# Fitting a minibinder to a plant leucine-rich repeat protein

A phenylalanine sits in a loop of the target, surrounded by residues from the binder's helices, a loop and a strand. It belongs to a leucine-rich repeat-containing N-terminal plant-type domain-containing protein from Pentapetalae, and the sequence here may be just one domain of that protein.

Target sequence: MNLTGTIPPHLGNLSFLVRLEFGNNSFHGTLPQELSRLRRLTRVSFANNIFVGTIPSWFGSLSKLQRMRLNGNQFSGSIPTAIFNLSALQGIDLSQGRS

Starting minibinder, 72 residues long: DEERERILEALEAFEEFLELLEEEGVVSDEGRETLRKVRERVEKGEDDFAAELSIEYDPDGKRYRLALRFLD

Predicted structure:
Amino acid sequence: MNLTGTIPPHLGNLSFLVRLEFGNNSFHGTLPQELSRLRRLTRVSFANNIFVGTIPSWFGSLSKLQRMRLNGNQFSGSIPTAIFNLSALQGIDLSQGRS
Amino acid sequence: DEERERILEALEAFEEFLELLEEEGVVSDEGRETLRKVRERVEKGEDDFAAELSIEYDPDGKRYRLALRFLD
Repeated sequence: MNLTGTIPPHLGNLSFLVRLEFGNNSFHGTLPQELSRLRRLTRVSFANNIFVGTIPSWFGSLSKLQRMRLNGNQFSGSIPTAIFNLSALQGIDLSQGRS
Repeated sequence: DEERERILEALEAFEEFLELLEEEGVVSDEGRETLRKVRERVEKGEDDFAAELSIEYDPDGKRYRLALRFLD
């Protein structure tokens, strides 16, 4: 029984959030750009859902991000270069296929 | 002020999202209590706390549980 739905854009206004862990669900749609407002995020996972579109370049604005997992979704296109400039990043999984 | 109101509006929208999850049996009493405390802190103008939002699988109950936890 996997959770379904879309990620609400207003989540980007909860500026106190440091970690988002939404892996292994059936969330769909695109990742809303409003999440780029969460400048304190150190860890984010949307792994193993059914998200579509390109991997957002605005992840590059999350300068404190230490871990990012987007694997196991239906993202397309190339990995934005802005992501490679994240100096705090210690762990990343962006693989495109289904797991 | 503007930032406080924006956060409070977002908490209301997040509570609507939780109602969808609650229909699937996800939201715990502990999660609701933490959300209430978060709202209180925002209403008082506090901006120095941190929290984690996660959806965790609970194998004992065979369902997902929403966790909202303070990290301070």

That phenylalanine is target Phe16. Beside it, the binder's first strand forms backbone hydrogen bonds along the target as far as Glu21, while its first helix lies across target Pro8, His10, Leu11 and Leu14.

All structures here are modeled, and every verdict on binding is a prediction drawn from them rather than a measurement. Each candidate adds mutations to the best binder so far, called the incumbent.

## The first helix and the paired strand

What do F17W, E33R and L53I do together? They are predicted to strengthen binding, and this candidate becomes the incumbent. In the binder's first helix, Phe17 rests against target Pro8. Tryptophan keeps that contact, reaches target Phe27 and hydrogen-bonds to the backbone of Thr6, as its larger ring and NH group allow.

On the binder's strand, Ile53 keeps the backbone pairing and contacts with target Leu17 and Phe22 but gives up Leu11 and Leu20. Binder position 33, in the second helix, has no steady partner before or after. Tryptophan is a plausible source of the gain, though its effect is not isolated.

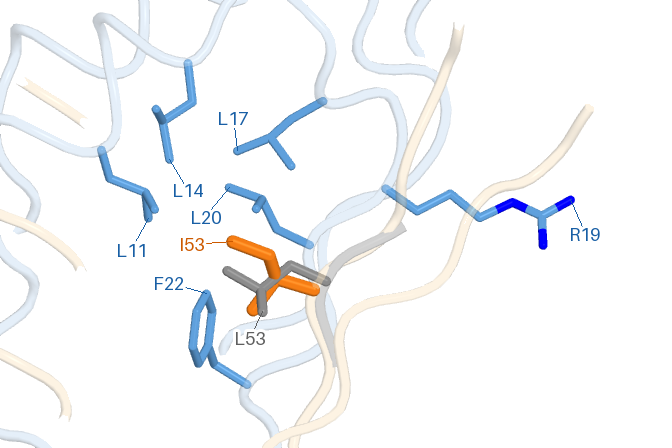
L53I is shown with the old side chain in gray, the new one in orange, and target Leu11, Leu14, Leu17, Arg19, Leu20 and Phe22 in blue. The close-ups each come from a single predicted structure, whose polar contacts are dashed; a bond that most other predictions lack is treated as absent in the text.

How does A51E, at the start of the first strand, fare? Computed binding goes down, so alanine stays. Glutamate preserves the backbone bonds to target Phe16 and Val18 and adds contact with Leu17, but binder Leu11 loses touch with target Phe16. A larger, charged side chain may be awkward in such oily surroundings.

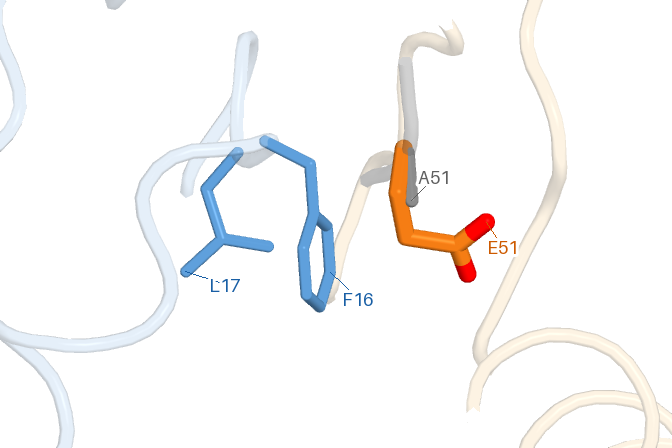
A51E appears beside target Phe16 and Leu17.

## Around the target's N-terminus

What happens with E24Q, late in the first helix? The calculation strongly favors it, and it is carried forward. Glutamate only grazes target Asn2 and Leu3, whereas glutamine settles against Leu3 and hydrogen-bonds to the backbone of Thr4. A likely reason is that an amide can donate a hydrogen bond, which a charged carboxylate cannot. Nearby packing grows too: binder Trp17 reaches target Phe22, and binder Leu21 and Ile55 meet target Phe27.

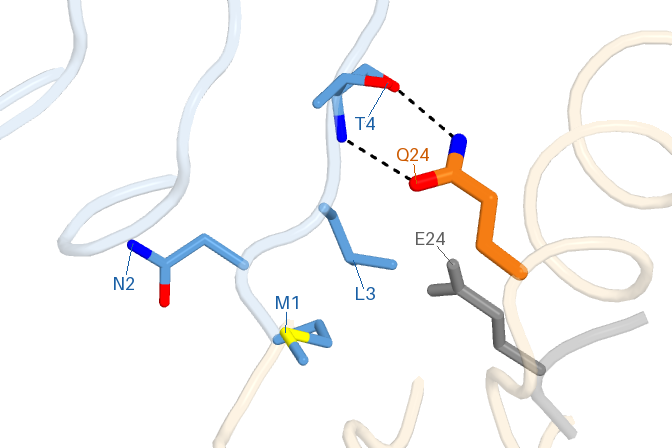
E24Q is drawn with target Met1, Asn2, Leu3 and Thr4.

Does L66I, in the second strand, make a difference? It is predicted to weaken binding greatly and is dropped. Neither side chain contacts the target steadily, yet binder Tyr64 loses its hydrogen bonds to target Asn2 and Asn24, and binder Leu21 leaves target Phe27. The effect appears indirect, perhaps through altered packing within this version of the binder.

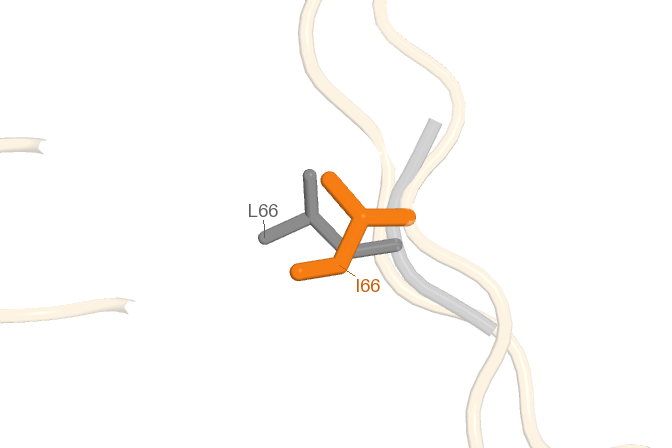
L66I is shown with no target residue close enough to draw.

## Along the binder's helical face

What about L11I and V38L in the helices, with S54E on the first strand? The combination is disfavored by the calculation, and the incumbent stands. Binder Leu11 lies against target Leu14 and Phe16, while isoleucine merely brushes Leu14. Binder positions 38 and 54 keep their respective partners, target Phe16 and Glu21, and binder Tyr64 loses its bond to target Asn24. Thinner hydrophobic packing could be responsible, as could placing one glutamate beside another.

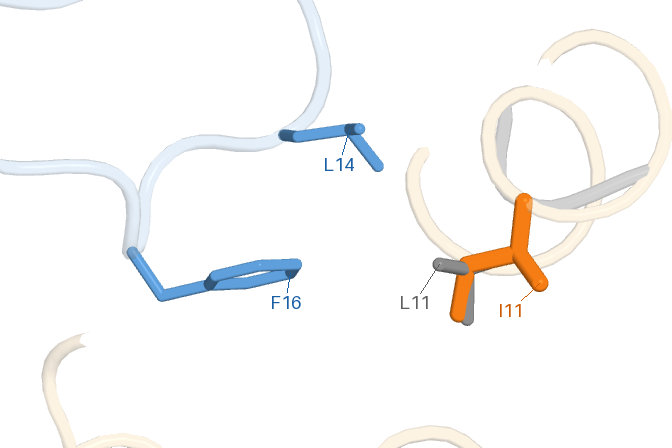
L11I is pictured with target Leu14 and Phe16.

How does Q24L compare with the incumbent? Computed binding falls sharply, so glutamine remains. Leucine touches target Met1 in place of Leu3 and has no polar side-chain group to bond with the Thr4 backbone. Binder Leu21 and Ile55 also lose target Phe27. Since glutamine outperforms both glutamate and leucine, its advantage seems to come from the amide, beyond simply lacking a charge.

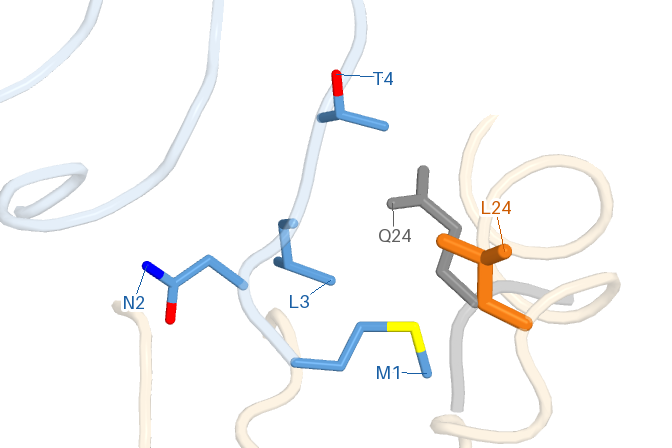
Q24L is shown near target Met1, Asn2, Leu3 and Thr4.

What comes of combining A10G, L18I, E43R and A67R? Computed binding goes up, and all four mutations enter the incumbent. Binder Ala10 sits against target His10, Asn13 and Leu14, which glycine scarcely reaches. The other positions, in the first helix, second helix and second strand, have no steady target contact in either form.

The gains appear elsewhere. Binder Arg6 adds a backbone hydrogen bond with target Asn13, binder Ile7 regains target Phe16, and binder Trp17 meets target Ile7, although binder Ile55 loses target Leu3. The helix may be seated a little differently, but no single mutation can take the credit.

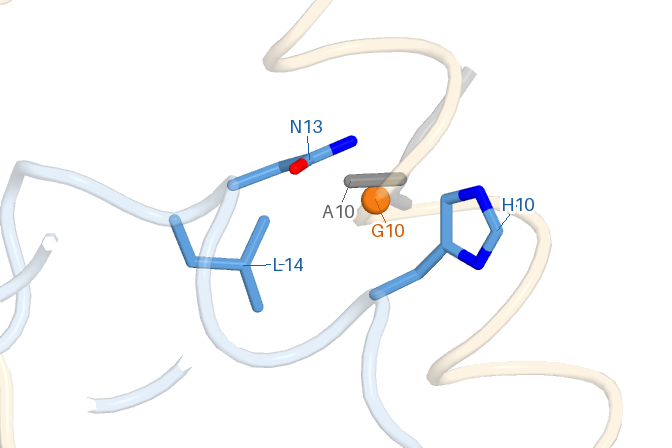
A10G appears with target His10, Asn13 and Leu14.

Where do E9R, L21Y, I53V and Y64M lead? This candidate is strongly disfavored by the calculation and is set aside. In the binder's first helix, Arg9 loses the hydrogen bond that glutamate makes to target His10. Binder Tyr21 trades target Phe27 for Leu3 and the Thr4 backbone, apparently displacing binder Gln24 from those partners.

On the binder's strands, the shorter Val53 loses the incumbent's contact with target Leu20. Binder Met64 only skims the surface, lacking tyrosine's ring and its bonds to target Asn2 and Asn24. Any of these losses could contribute.

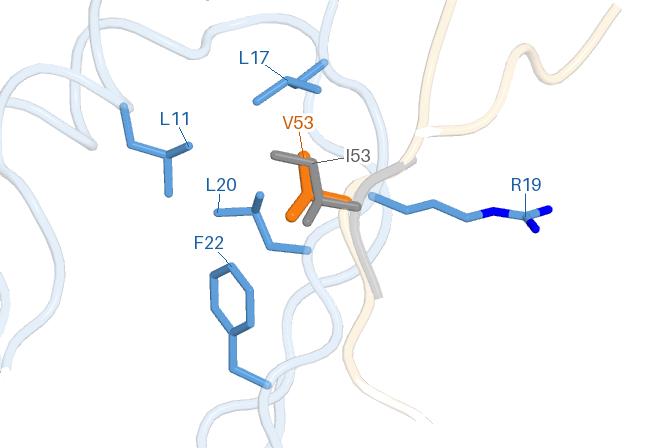
I53V is drawn among target Leu11, Leu17, Arg19, Leu20 and Phe22.

## The patch at target Leu11 and Leu14

What does F14L do alone, midway along the first helix? Predicted binding is about the same, and the incumbent keeps phenylalanine. Leucine holds on to target Leu14 but not Leu11. Binder Trp17 also loses its bond to target Thr6, and binder Ile53 loses target Leu20. A smaller hydrophobic side chain seems adequate here despite those losses.

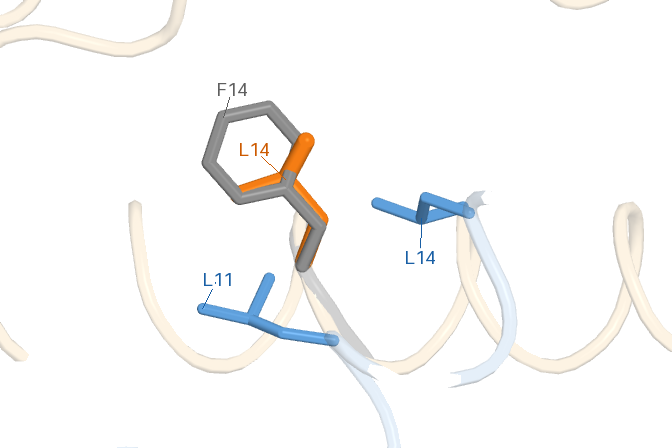
F14L is shown beside target Leu11 and Leu14.

And if F14L comes with V42A, F49R and F70E? Computed binding hardly moves, and nothing is adopted. This time binder Leu14 reaches both target Leu11 and Leu14. In the loop before the binder's first strand, Arg49 gives up phenylalanine's close contact with target Phe16 and the backbone bond with target Arg40. New contacts, from binder Asp48 to target Phe16 and binder Leu21 to target Leu3, may compensate. Binder positions 42 and 70 never engage the target steadily.

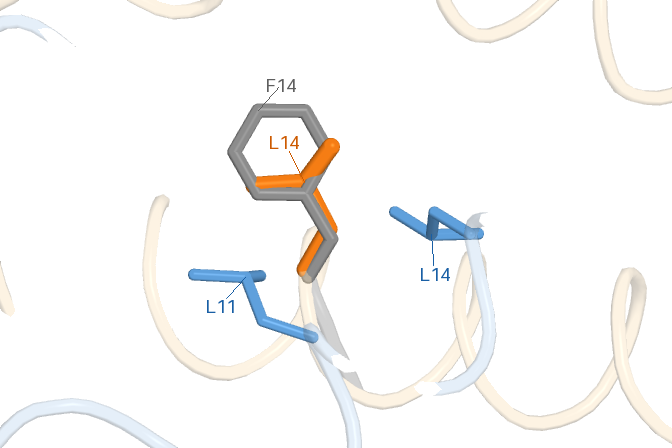
F14L in this combination is drawn with target Leu11 and Leu14.

How about F14L with E40R and L66I? The calculation finds little difference, leaving the incumbent in place. Binder Leu14 again covers target Leu11 and Leu14, while binder positions 40 and 66 make no steady contact. The large predicted penalty of L66I alone does not recur, which suggests it depends on the surrounding sequence. The contacts do not reveal why.

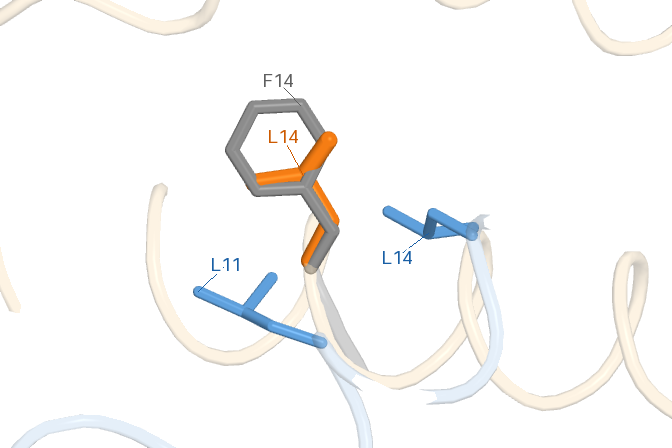
Target Leu11 and Leu14 are shown around this candidate's F14L mutation.

## The strands and neighboring loops

What follows from F14R, V26L, E52R and Y57A? They are predicted to weaken binding severely and are discarded. The model cannot place this binder reliably, so only the old contacts offer clues. Binder Phe14 faces target Leu11 and Leu14, an unpromising home for a charge. Binder Glu52 forms a salt bridge with target Arg19, which arginine would be expected to repel. Binder Val26 touches target Leu3, and binder Tyr57 has no steady partner; their mutations may also matter.

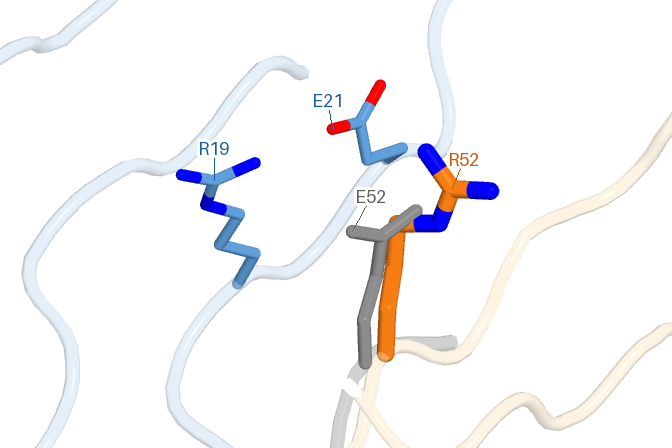
E52R is pictured with target Arg19 and Glu21.

How do I7F, V38I and I55Y play out? Computed binding drops steeply, and the incumbent holds. Binder residue 7 shifts from target Phe16 to Ser15, while residue 38 stays on Phe16. Binder Tyr55 keeps the strand pairing but leaves target Phe22 and Phe27 for Leu3, Asn25 and a hydrogen bond to the Met1 backbone. Binder Gln24 loses target Leu3, and binder Tyr64 loses its bond to target Asn24. The bulky rings may be trading well-fitted hydrophobic contacts for less useful ones.

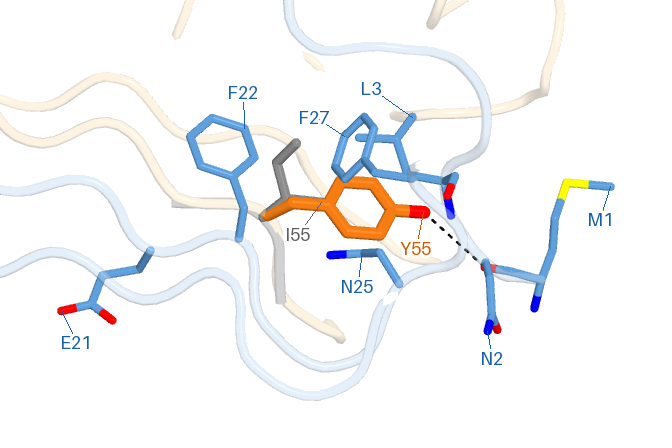
I55Y appears among target Met1, Asn2, Leu3, Glu21, Phe22, Asn25 and Phe27.

What is the effect of Q24G, F49L, P59E and Y64R? The calculation disfavors the set, so it is not kept. Glycine removes binder Gln24's contacts with target Leu3 and Thr4. Binder Leu49 preserves phenylalanine's contacts, and loop position 59 still has no steady partner. Binder Arg64 retains the bond to target Asn24 and bonds to Asn25 in place of Asn2, while binder Ile55 loses its backbone pairing with target Glu21. A cost for removing the amide would fit the earlier candidates, though it cannot be separated out here.

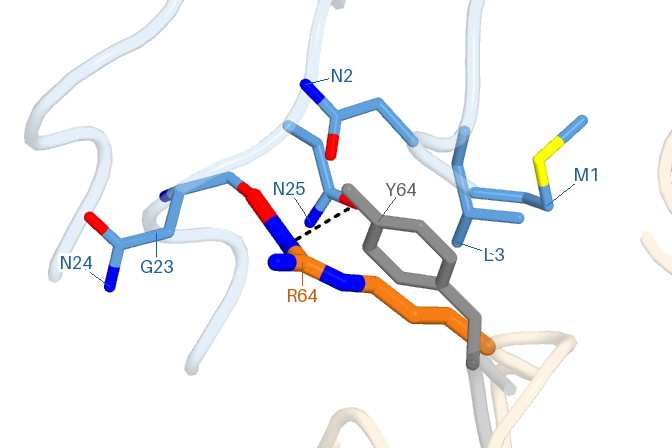
Y64R is drawn with target Met1, Asn2, Leu3, Gly23, Asn24 and Asn25.

How does the binder respond to E3N, L11M, F49Q and I53D? Predicted binding is far weaker, and the candidate is dropped. No dependable bound arrangement emerges. In the incumbent, binder Ile53 nestles among target Leu17, Leu20 and Phe22, where burying aspartate's charge would probably be costly. The other mutations put at risk binder Glu3's hydrogen bond to target Ser15 and the packing of binder Leu11 and Phe49 around target Phe16.

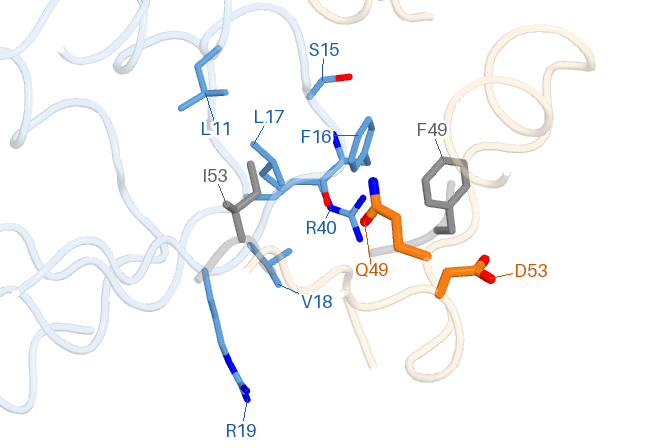
I53D and F49Q are laid onto the earlier design's pose, with target Leu11, Ser15, Phe16, Leu17, Val18, Arg19 and Arg40.

What does A50P do in the loop leading into the first strand? Computed binding is essentially unchanged, and alanine is retained. Both residues lean on target Val18. The backbone bond with target Arg40 passes from binder Phe49 to Asp47. Binder Ala51 gains a backbone bond with target Arg19, while binder Glu52 loses its salt bridge to that residue. These exchanges may roughly cancel.

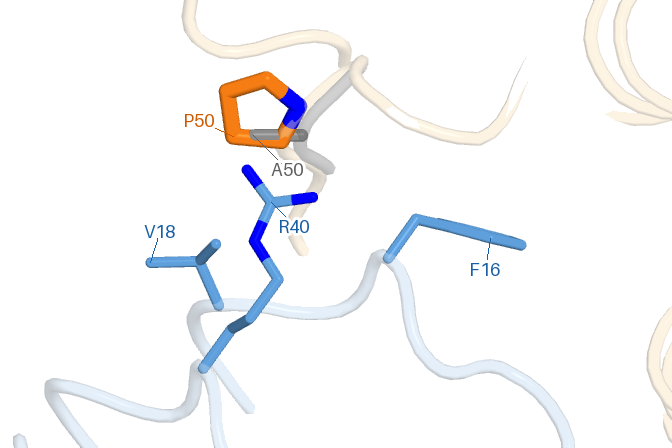
A50P is shown with target Phe16, Val18 and Arg40.

## The whole interface

The best design carries A10G, F17W, L18I, E24Q, E33R, E43R, L53I and A67R. It is predicted to bind far more strongly than the starting design, and its interface is modeled with confidence.

Final sequence: DEERERILEGLEAFEEWIELLEEQGVVSDEGRRTLRKVRERVRKGEDDFAAEISIEYDPDGKRYRLRLRFLD

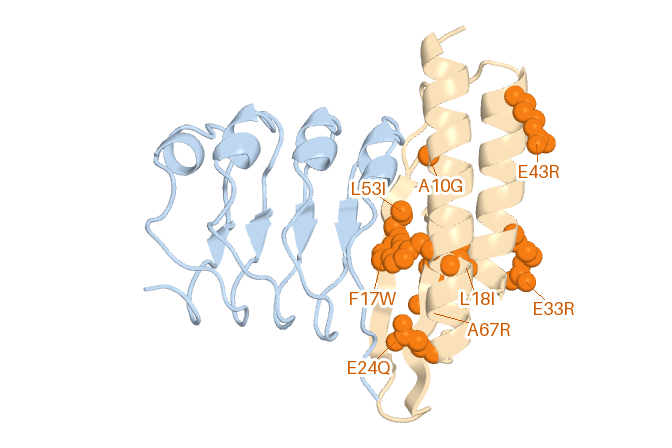
The whole final complex shows the target in pale blue, the binder in pale orange and the side chains that differ from the start as orange spheres.

The predictions favor a binder that pairs a strand with the target backbone from Phe16 to Glu21 and covers the adjacent surface with hydrophobic side chains. In the favored design, binder Ile53 and Ile55 meet target Phe22, and binder Trp17 spans target Pro8 and Phe27. Binder Ile7, Leu11, Val38, Phe49 and a small Ala51 surround target Phe16. Binder position 14 accepts phenylalanine or leucine, and position 50 accepts alanine or proline.

Among polar residues, the clearest computed preference is for glutamine at binder position 24, bonded to the backbone of target Thr4. Binder Tyr64 also looks worth preserving, since its bond to target Asn24 disappears in several disfavored candidates.

The predictions argue against glutamate at binder position 51 and against glutamate or leucine at 24. More tentatively, because those mutations come in groups, they discourage charges at 14 and 53, arginine facing target Arg19, and bulky rings at binder positions 7 and 55.